Minibinder variants against N-(5'-phosphoribosyl)anthranilate isomerase

The target is N-(5'-phosphoribosyl)anthranilate isomerase from Pseudomonadota, an enzyme of tryptophan biosynthesis. Its site for this 70-residue helical minibinder consists mostly of loops, with a few strand residues, and mixes nonpolar, polar and charged side chains. Every structure and binding outcome here is computed rather than measured.

Target sequence: MNIFIKICGITNPSDAKASLEYRADALGFIQTKKSKRFVSLETLNEIKREVGNNFLSVPVFVNPDRNQVLDFLNIFPNSIIQFHGDEEEDFCLSFKKPFIKALNVTNQKELLRDLNNFKKSHAYLLDSGDSENRGGTGETFDWKLIPKELSDKIIVAGGLNSNNINNLLDDYIPYGIDVSSGVESIIGVKDHKKIKNFIKTVRSYE

Starting binder sequence: MERLLRYLLSLPYPDLMRVYYAFRQYKAGDEEAKRELEEIARKNGVSLEEAVEVMKAVFKENFEGFSDDD

Folding the sequences together gives this model.
């Protein structure tokens, strides 16, 4: 399989449609109201009506209530759930769905500890950020910290765009990559030309 | 057919879901999705028709609401 590409922070049907037309592998839907890229259940139903459900959906939660997760799954039952907060593995497993555990990368010792705490995660999203800014800082982290033994489970996130994606892919081919702000015209609205160019650049590494 | 089954079961789960959605897109008439499934079939020594039957069996066990009539 080629590199897994997730376009995250989808907030409207037009951006969903364009991402799928350019052959993104998954769409991310942020489910915390603290995010400027939050998308409501009403808008999710609009997206489903306009583009259907024949795509991989990834809800992104930060310390959710169980009902928040279940409400999303009522719309898109065959999702992979991304947990981006302080959730424990047993909580993530309790939904009996595949999940992605997002981890903030600070140093290798802490990263290896976090990976060990989430051995049953179906993939790991490695992101830049600190304890005050969970994901979405726009900065990259030191990609040399990524354990190469887990290359088939690592999704690299944090500050990726068409200008820096070659720096990652020239040195390391992860299982997947995640992009949000790097393909936007303004916060929460995708630039479809940026999506096209980003995906084209990633696909050139096939 | 056993080679394809082993291949599908060895996939990382996100990749199994990529195959599942390619299958659904193929059923909806998407030609690029059809080519993706044909390549999987070719690499595993089966026809597209044979690949579809193996995929249905795998999806029935892995995806909520899947039916053989899809």
């Amino acid at each position: 399989m080629n590199i897994f590409i997730k376009i995250c922070g989808i907030t409207n049907p037009s951006d969903a449609k364009a991402s799928l037309e350019y052959r993104a592998d998954a769409l991310g839907f942020i489910q915390t109201k603290k995010s400027k890229r939050f998308v409501s259940l009403e808008t999710l139903n609009e997206i489903k009506r306009e583009v259907g459900n024949n795509f991989l959906s990834v809800p992104v939660f930060v310390n959710p209530d169980r009902n928040q997760v279940l409400d999303f799954l009522n719309i898109f039952p065959n999702s992979i759930i991304q947990f981006h907060g302080d959730e424990e593995e047993d909580f993530c497993l309790s939904f009996k769905k595949p999940f992605i555990k997002a981890l903030n990368v600070t140093n290798q010792k802490e990263l290896l500890r976090d990976l060990n705490n989430f051995k049953k995660s179906h993939a790991y999203l490695l992101d830049s950020g600190d304890s005050e800014n969970r994901g979405g800082t726009g900065e990259t982290f030191d990609w040399k910290l990524i354990p190469k033994e887990l290359s088939d489970k690592i999704i690299v996130a944090g500050g990726l765009n068409s200008n820096n994606i070659n720096n990652l892919l020239d040195d390391y081919i992860p299982y997947g990559i995640d992009v949000s702000s790097g393909v936007e015209s303004i916060i929460g609205v995708k630039d479809h030309k940026k999506i096209k160019n980003f995906i084209k650049t990633v696909r050139s590494y096939e | 057919m056993e080679r394809l089954l082993r291949y599908l079961l060895s996939l990382p789960y996100p990749d199994l879901m990529r195959v599942y959605y390619a299958f659904r897109q193929y059923k909806a008439g998407d030609e690029e999705a059809k080519r993706e499934l044909e390549e999987i079939a070719r690499k595993n020594g089966v026809s597209l028709e044979e690949a579809v039957e193996v995929m249905k069996a795998v999806f029935k066990e892995n995806f909520e609401g899947f039916s053989d009539d899809d």

The binder meets the site mainly through helix 2, with further contacts from helix 3 and from loops. Each mutant carries one swap and is compared with the template, meaning the best design so far, which at first is the starting binder.

The D15M mutant is predicted to bind less strongly. In the template, D15 on helix 2 lies against target M1 and Y175 and hydrogen bonds to Y175 through both side chain and backbone. Methionine cannot reproduce the carboxylate's bond, which may explain the loss, though the mutant has no reliable placement on the target to confirm it.

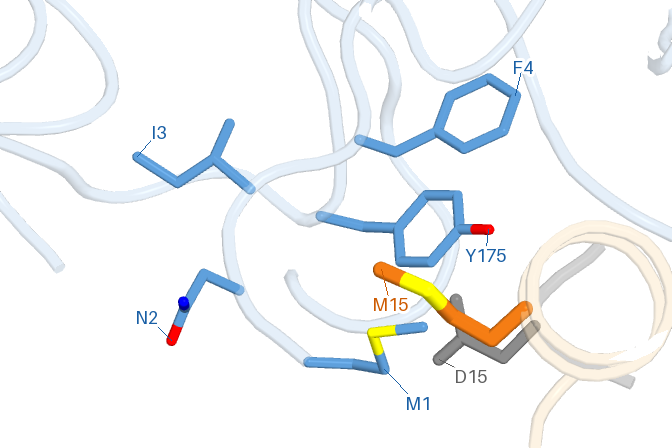
D15M near target M1, F4 and Y175, with the old side chain in gray, the new one in orange and target residues in blue. In every panel, a dashed line is a polar contact in that particular model; the text follows the consensus of the predictions, so the two can differ.

The computed binding call for E64P is a loss. Binder E64 sits in a loop, where its backbone hydrogen bonds to target N78 and its side chain forms a salt bridge with target K97. Proline removes the charge and the backbone NH and restricts the loop's shape. Any of these could matter, and the mutant complex is too uncertain to separate them.

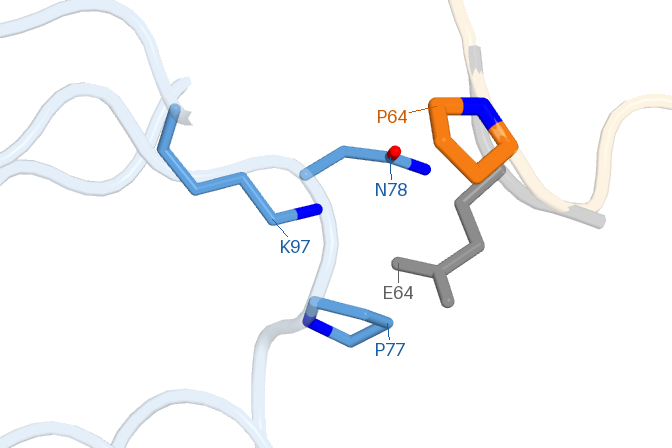
E64P beside target P77, N78 and K97.

Model output for D30N points to impaired binding. The binder's loop residue D30 makes a salt bridge with target R23. Asparagine is nearly the same size but neutral, so the charge is probably what counts, although the mutant's own contacts cannot be read with confidence.

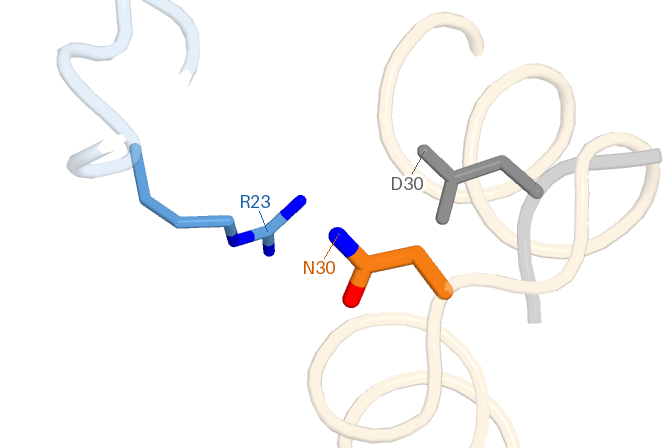
D30N with target R23.

With Y21T, the binder's predicted hold on the target loosens greatly. Y21, on helix 2, rests against target N54, F55 and L56 and hydrogen bonds to the backbone of target N78. The mutant finds no dependable position on the site. Threonine still has a hydroxyl, but it is probably too short to cover this surface, and it suits a helix less well.

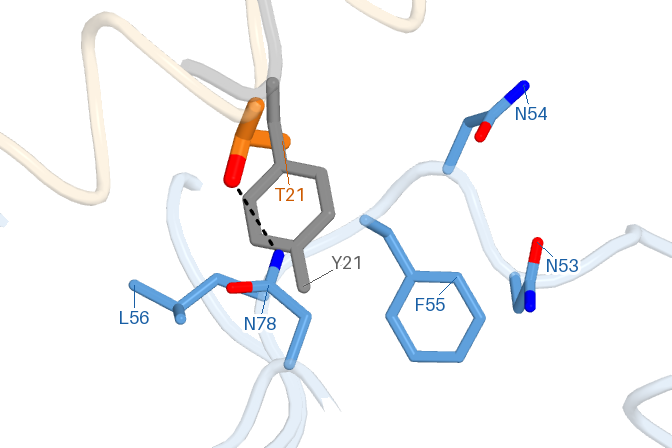
Y21T among target N54, F55, L56 and N78.

The R24A mutant is expected to bind far less strongly. Binder R24 reaches from helix 2 to hydrogen bond with target N53 and N54, and it also leans on N54. Alanine has neither the reach nor the side-chain donors for these amides. That is a likely cause, though how the mutant would dock is unclear.

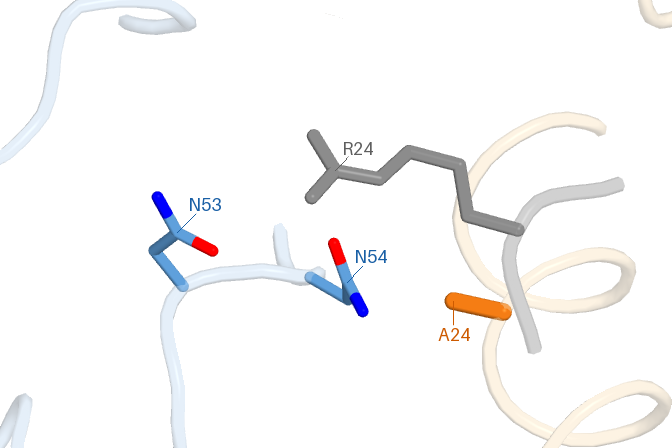
R24A next to target N53 and N54.

For E32F, the predicted effect on binding is a gain, and this mutant becomes the template. On binder helix 3, E32 both touches target R23 and forms a salt bridge with it. F32 gives up the bridge and stays in contact. An aromatic ring can lie favorably against arginine, and binder D30 already offers R23 a negative partner, which may make the glutamate dispensable.

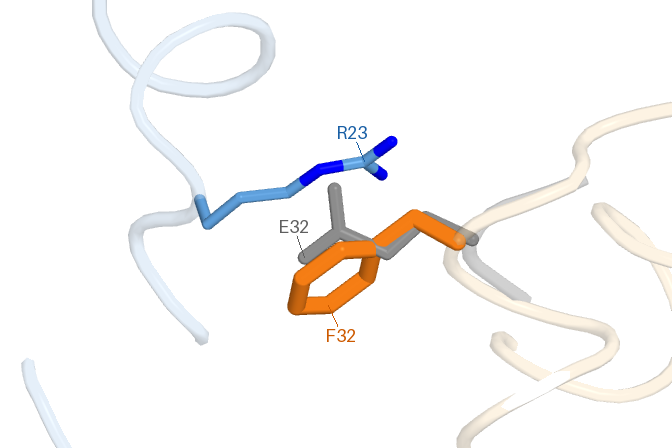
E32F alongside target R23.

Modelling of R18I indicates severely impaired binding. R18, on binder helix 2, lies against target M1, F4 and D25, hydrogen bonds to the side chain and backbone of target N2, and forms a salt bridge with D25. Isoleucine removes a possible repulsion from nearby target R203, but giving up the polar bonds apparently costs much more. No trustworthy arrangement emerges for the mutant.

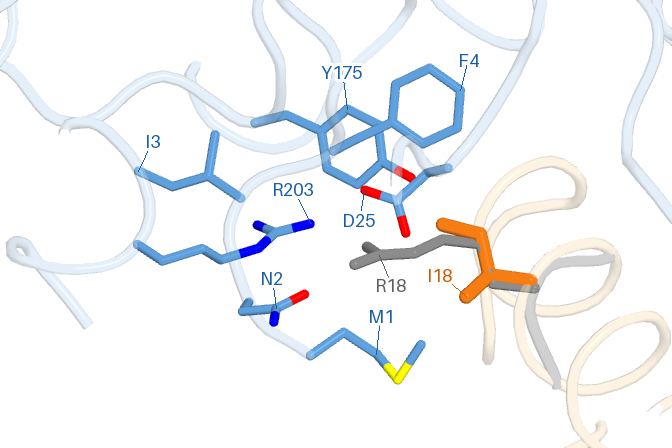
R18I laid onto the template's pose, with target M1, N2, F4, D25 and R203.

With M17Q, the computed hold on the target becomes much weaker. Binder M17 extends from helix 2 to target L56, N78, S79 and I80. Glutamine is similar in length, but its polar amide is presumably a poor partner for leucine and isoleucine. This reading rests on the template, since the mutant cannot be placed reliably.

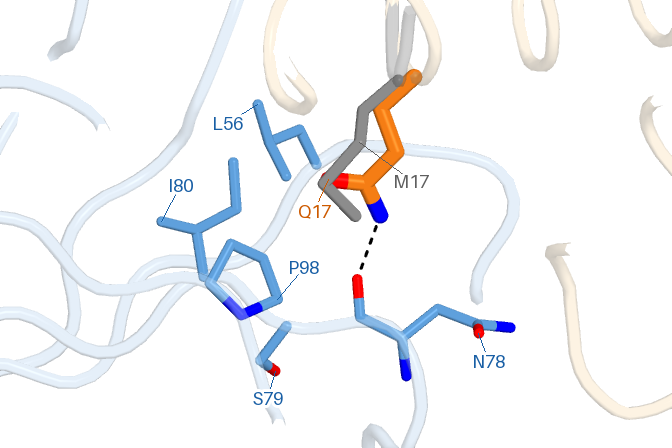
M17Q among target L56, N78, S79 and I80.

The R18V mutant is predicted to bind much less strongly, and its position on the target is uncertain. Like isoleucine, valine is nonpolar and branched close to the backbone. It cannot replace arginine's hydrogen bonds to target N2 or its salt bridge with target D25, so the two losses plausibly share a cause.

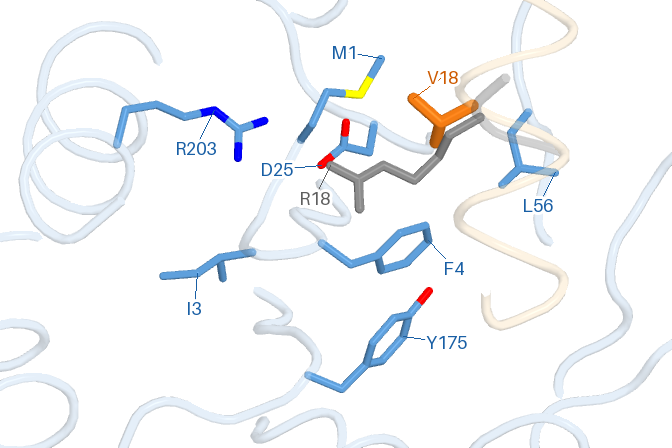
R18V near target M1, F4, D25 and Y175.

The modelled binding call for Y13M is a gain, and the swap joins E32F in the template. On binder helix 2, both Y13 and M13 rest against target P98 and H122, so the contacts alone do not explain the difference. Flexible methionine may fit against these rings more easily than the rigid tyrosine ring does.

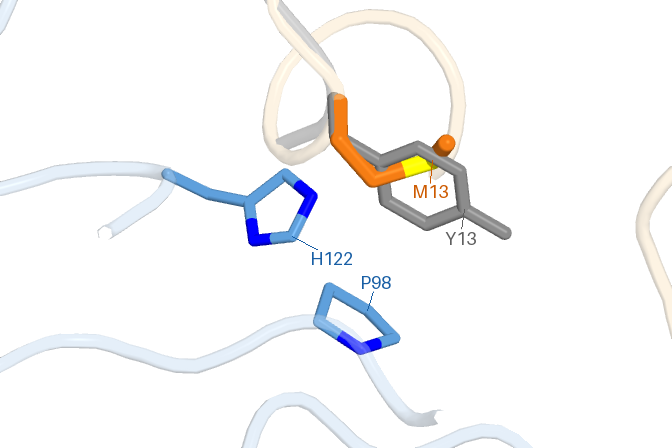
Y13M beside target P98 and H122.

Model output for Y21L shows greatly impaired binding. Leucine still touches target N54, F55 and L56 but lacks the hydrogen bond to the target N78 backbone. Elsewhere, binder R24 loses its hydrogen bond to target N53, binder Q25 its bond to the target N54 backbone, and binder D30 its salt bridge with target R23. The larger ring may help position this whole stretch of the binder.

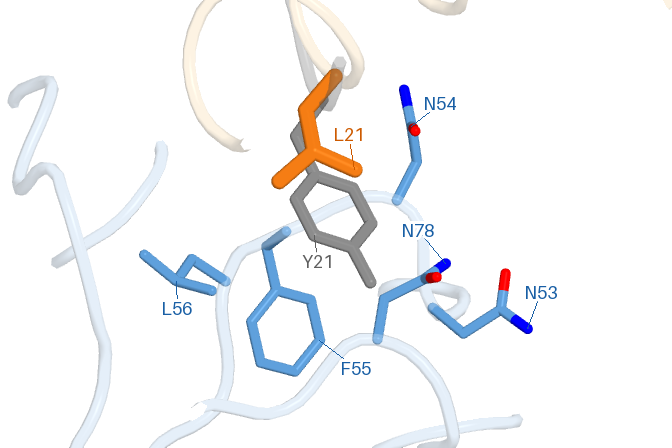
Y21L with target N53, N54, F55, L56 and N78.

With R18A, the binder's hold is expected to loosen sharply. Alanine cannot supply arginine's bonds to target N2 and D25, and the mutant yields no convincing complex. Because alanine favors helices, branching alone is an unlikely explanation for the losses at this position. The common factor is the removal of a long, positively charged hydrogen bond donor.

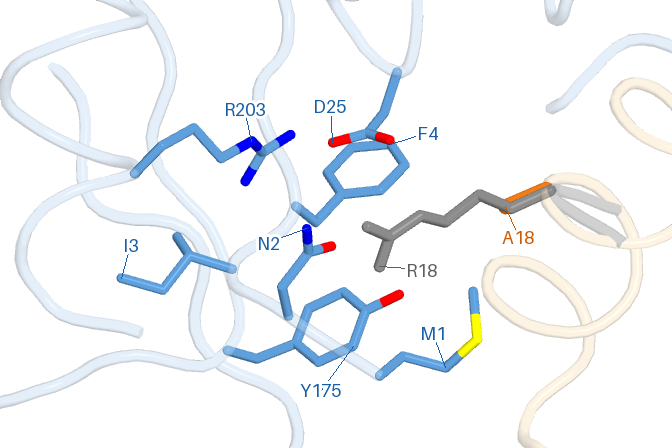
R18A laid onto the template's pose, with target M1, N2, F4 and D25.

M17Q, now made on the template carrying Y13M, is again predicted to bind far less strongly. Q17 touches target L56 and hydrogen bonds to the target N78 backbone, but no longer meets S79 or I80. Binder M13 leaves target P98 and H122, binder P14 moves onto them from target Y175, and binder P12 picks up H122. The new hydrogen bond apparently cannot make up for the lost nonpolar contact and the shifted fit.

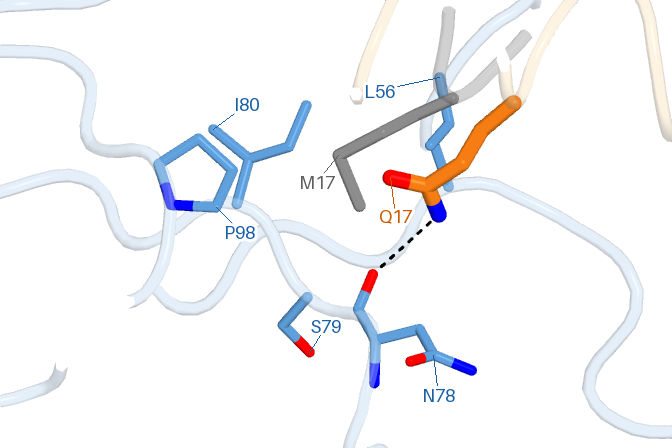
M17Q with target L56, N78, S79, I80 and P98.

The computed call for P14L is a gain in binding, and the swap is carried forward. On helix 2, L14 meets the same target residues as the template's proline: F4, I80 and Y175. Leucine may fill this largely nonpolar patch more fully, or free the backbone to settle. Elsewhere, binder E64 gains contact with target P77, while binder M17, R18 and V19 lose their packing against target N78, D25 and M1, respectively.

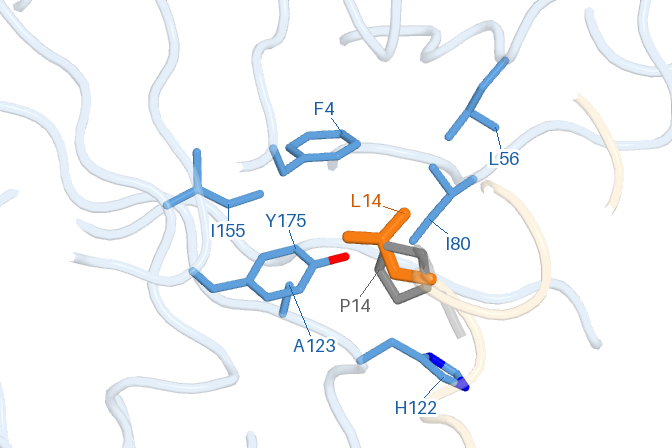
P14L among target F4, I80, I155 and Y175.

Modelling of E64Y gives essentially unaltered binding, so the template keeps E64. Tyrosine preserves the contact with target P77 and the backbone hydrogen bond to target N78, but drops the salt bridge with target K97. The bridge therefore seems dispensable, which suggests that proline's earlier cost comes from its effect on the backbone.

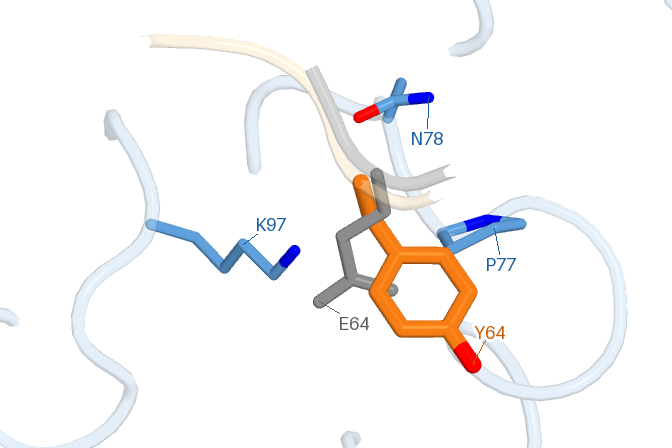
E64Y beside target P77, N78 and K97.

With Y21F, the predicted hold on the target is about the same, and Y21 stays in the template. Phenylalanine lies against target N54, F55 and L56 as tyrosine does, without the hydrogen bond to the target N78 backbone. The ring thus appears to matter much more than the hydroxyl.

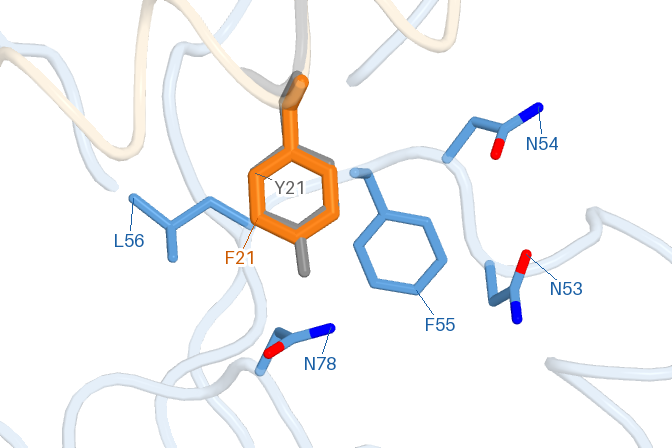
Y21F among target N54, F55, L56 and N78.

Y21L, repeated on the template that includes P14L, is expected to bind much less strongly. L21 keeps target N54, F55 and L56 as neighbors and loses the bond to N78. Binder V19 regains target M1, but binder M17, Q25 and F63 lose their packing against target S79, N54 and N78, respectively. Since phenylalanine manages without the hydrogen bond, the likelier problem is leucine's lack of a broad, flat ring.

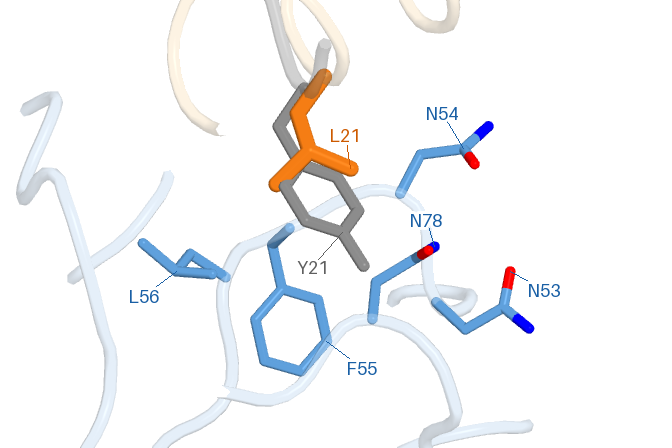
Y21L near target N54, F55, L56 and N78.

The predicted binding call for M13D is a loss, and the template retains methionine. D13 touches target H122 and adds a hydrogen bond to it, but loses contact with target P98. Tyrosine and methionine both reach that proline, so a short, charged side chain probably sacrifices useful nonpolar contact and may be costly to shield from water.

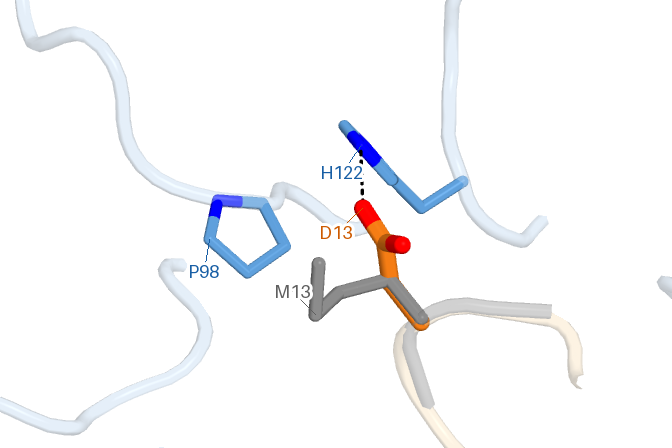
M13D next to target P98 and H122.

The best design in the series combines Y13M, P14L and E32F. It is predicted to bind far better than the starting binder, and its interface is modelled with confidence.

Final binder sequence: MERLLRYLLSLPMLDLMRVYYAFRQYKAGDEFAKRELEEIARKNGVSLEEAVEVMKAVFKENFEGFSDDD

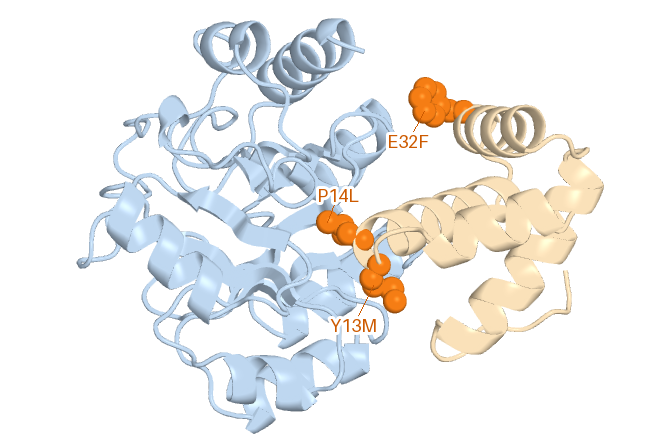
The whole final complex, with the target in pale blue, the binder in pale orange and the side chains that differ from the start as orange spheres.

The predictions favor an interface carried by binder helix 2, where swaps at positions 17, 18, 21 and 24 cost the most. Position 17 suits nonpolar methionine against target L56 and I80. Position 18 calls for arginine to bond with target N2 and D25, and position 24 for arginine to reach target N53 and N54, though only alanine is compared there. Position 21 needs an aromatic ring, tyrosine or phenylalanine, against target N54, F55 and L56.

Around this core, the predictions favor methionine at binder position 13 against target P98 and H122, leucine at 14 against target F4, I80 and Y175, and aspartate at 15 to hydrogen bond with Y175. Target R23 is best served by a negative charge at binder position 30 together with phenylalanine at 32. Binder position 64 accepts glutamate or tyrosine, both of which keep the backbone bond to target N78. The choices to avoid are aspartate at 13, methionine at 15, a polar amide at 17, short nonpolar side chains at 18 or 24, smaller nonaromatic ones at 21, loss of the charge at 30 and proline at 64.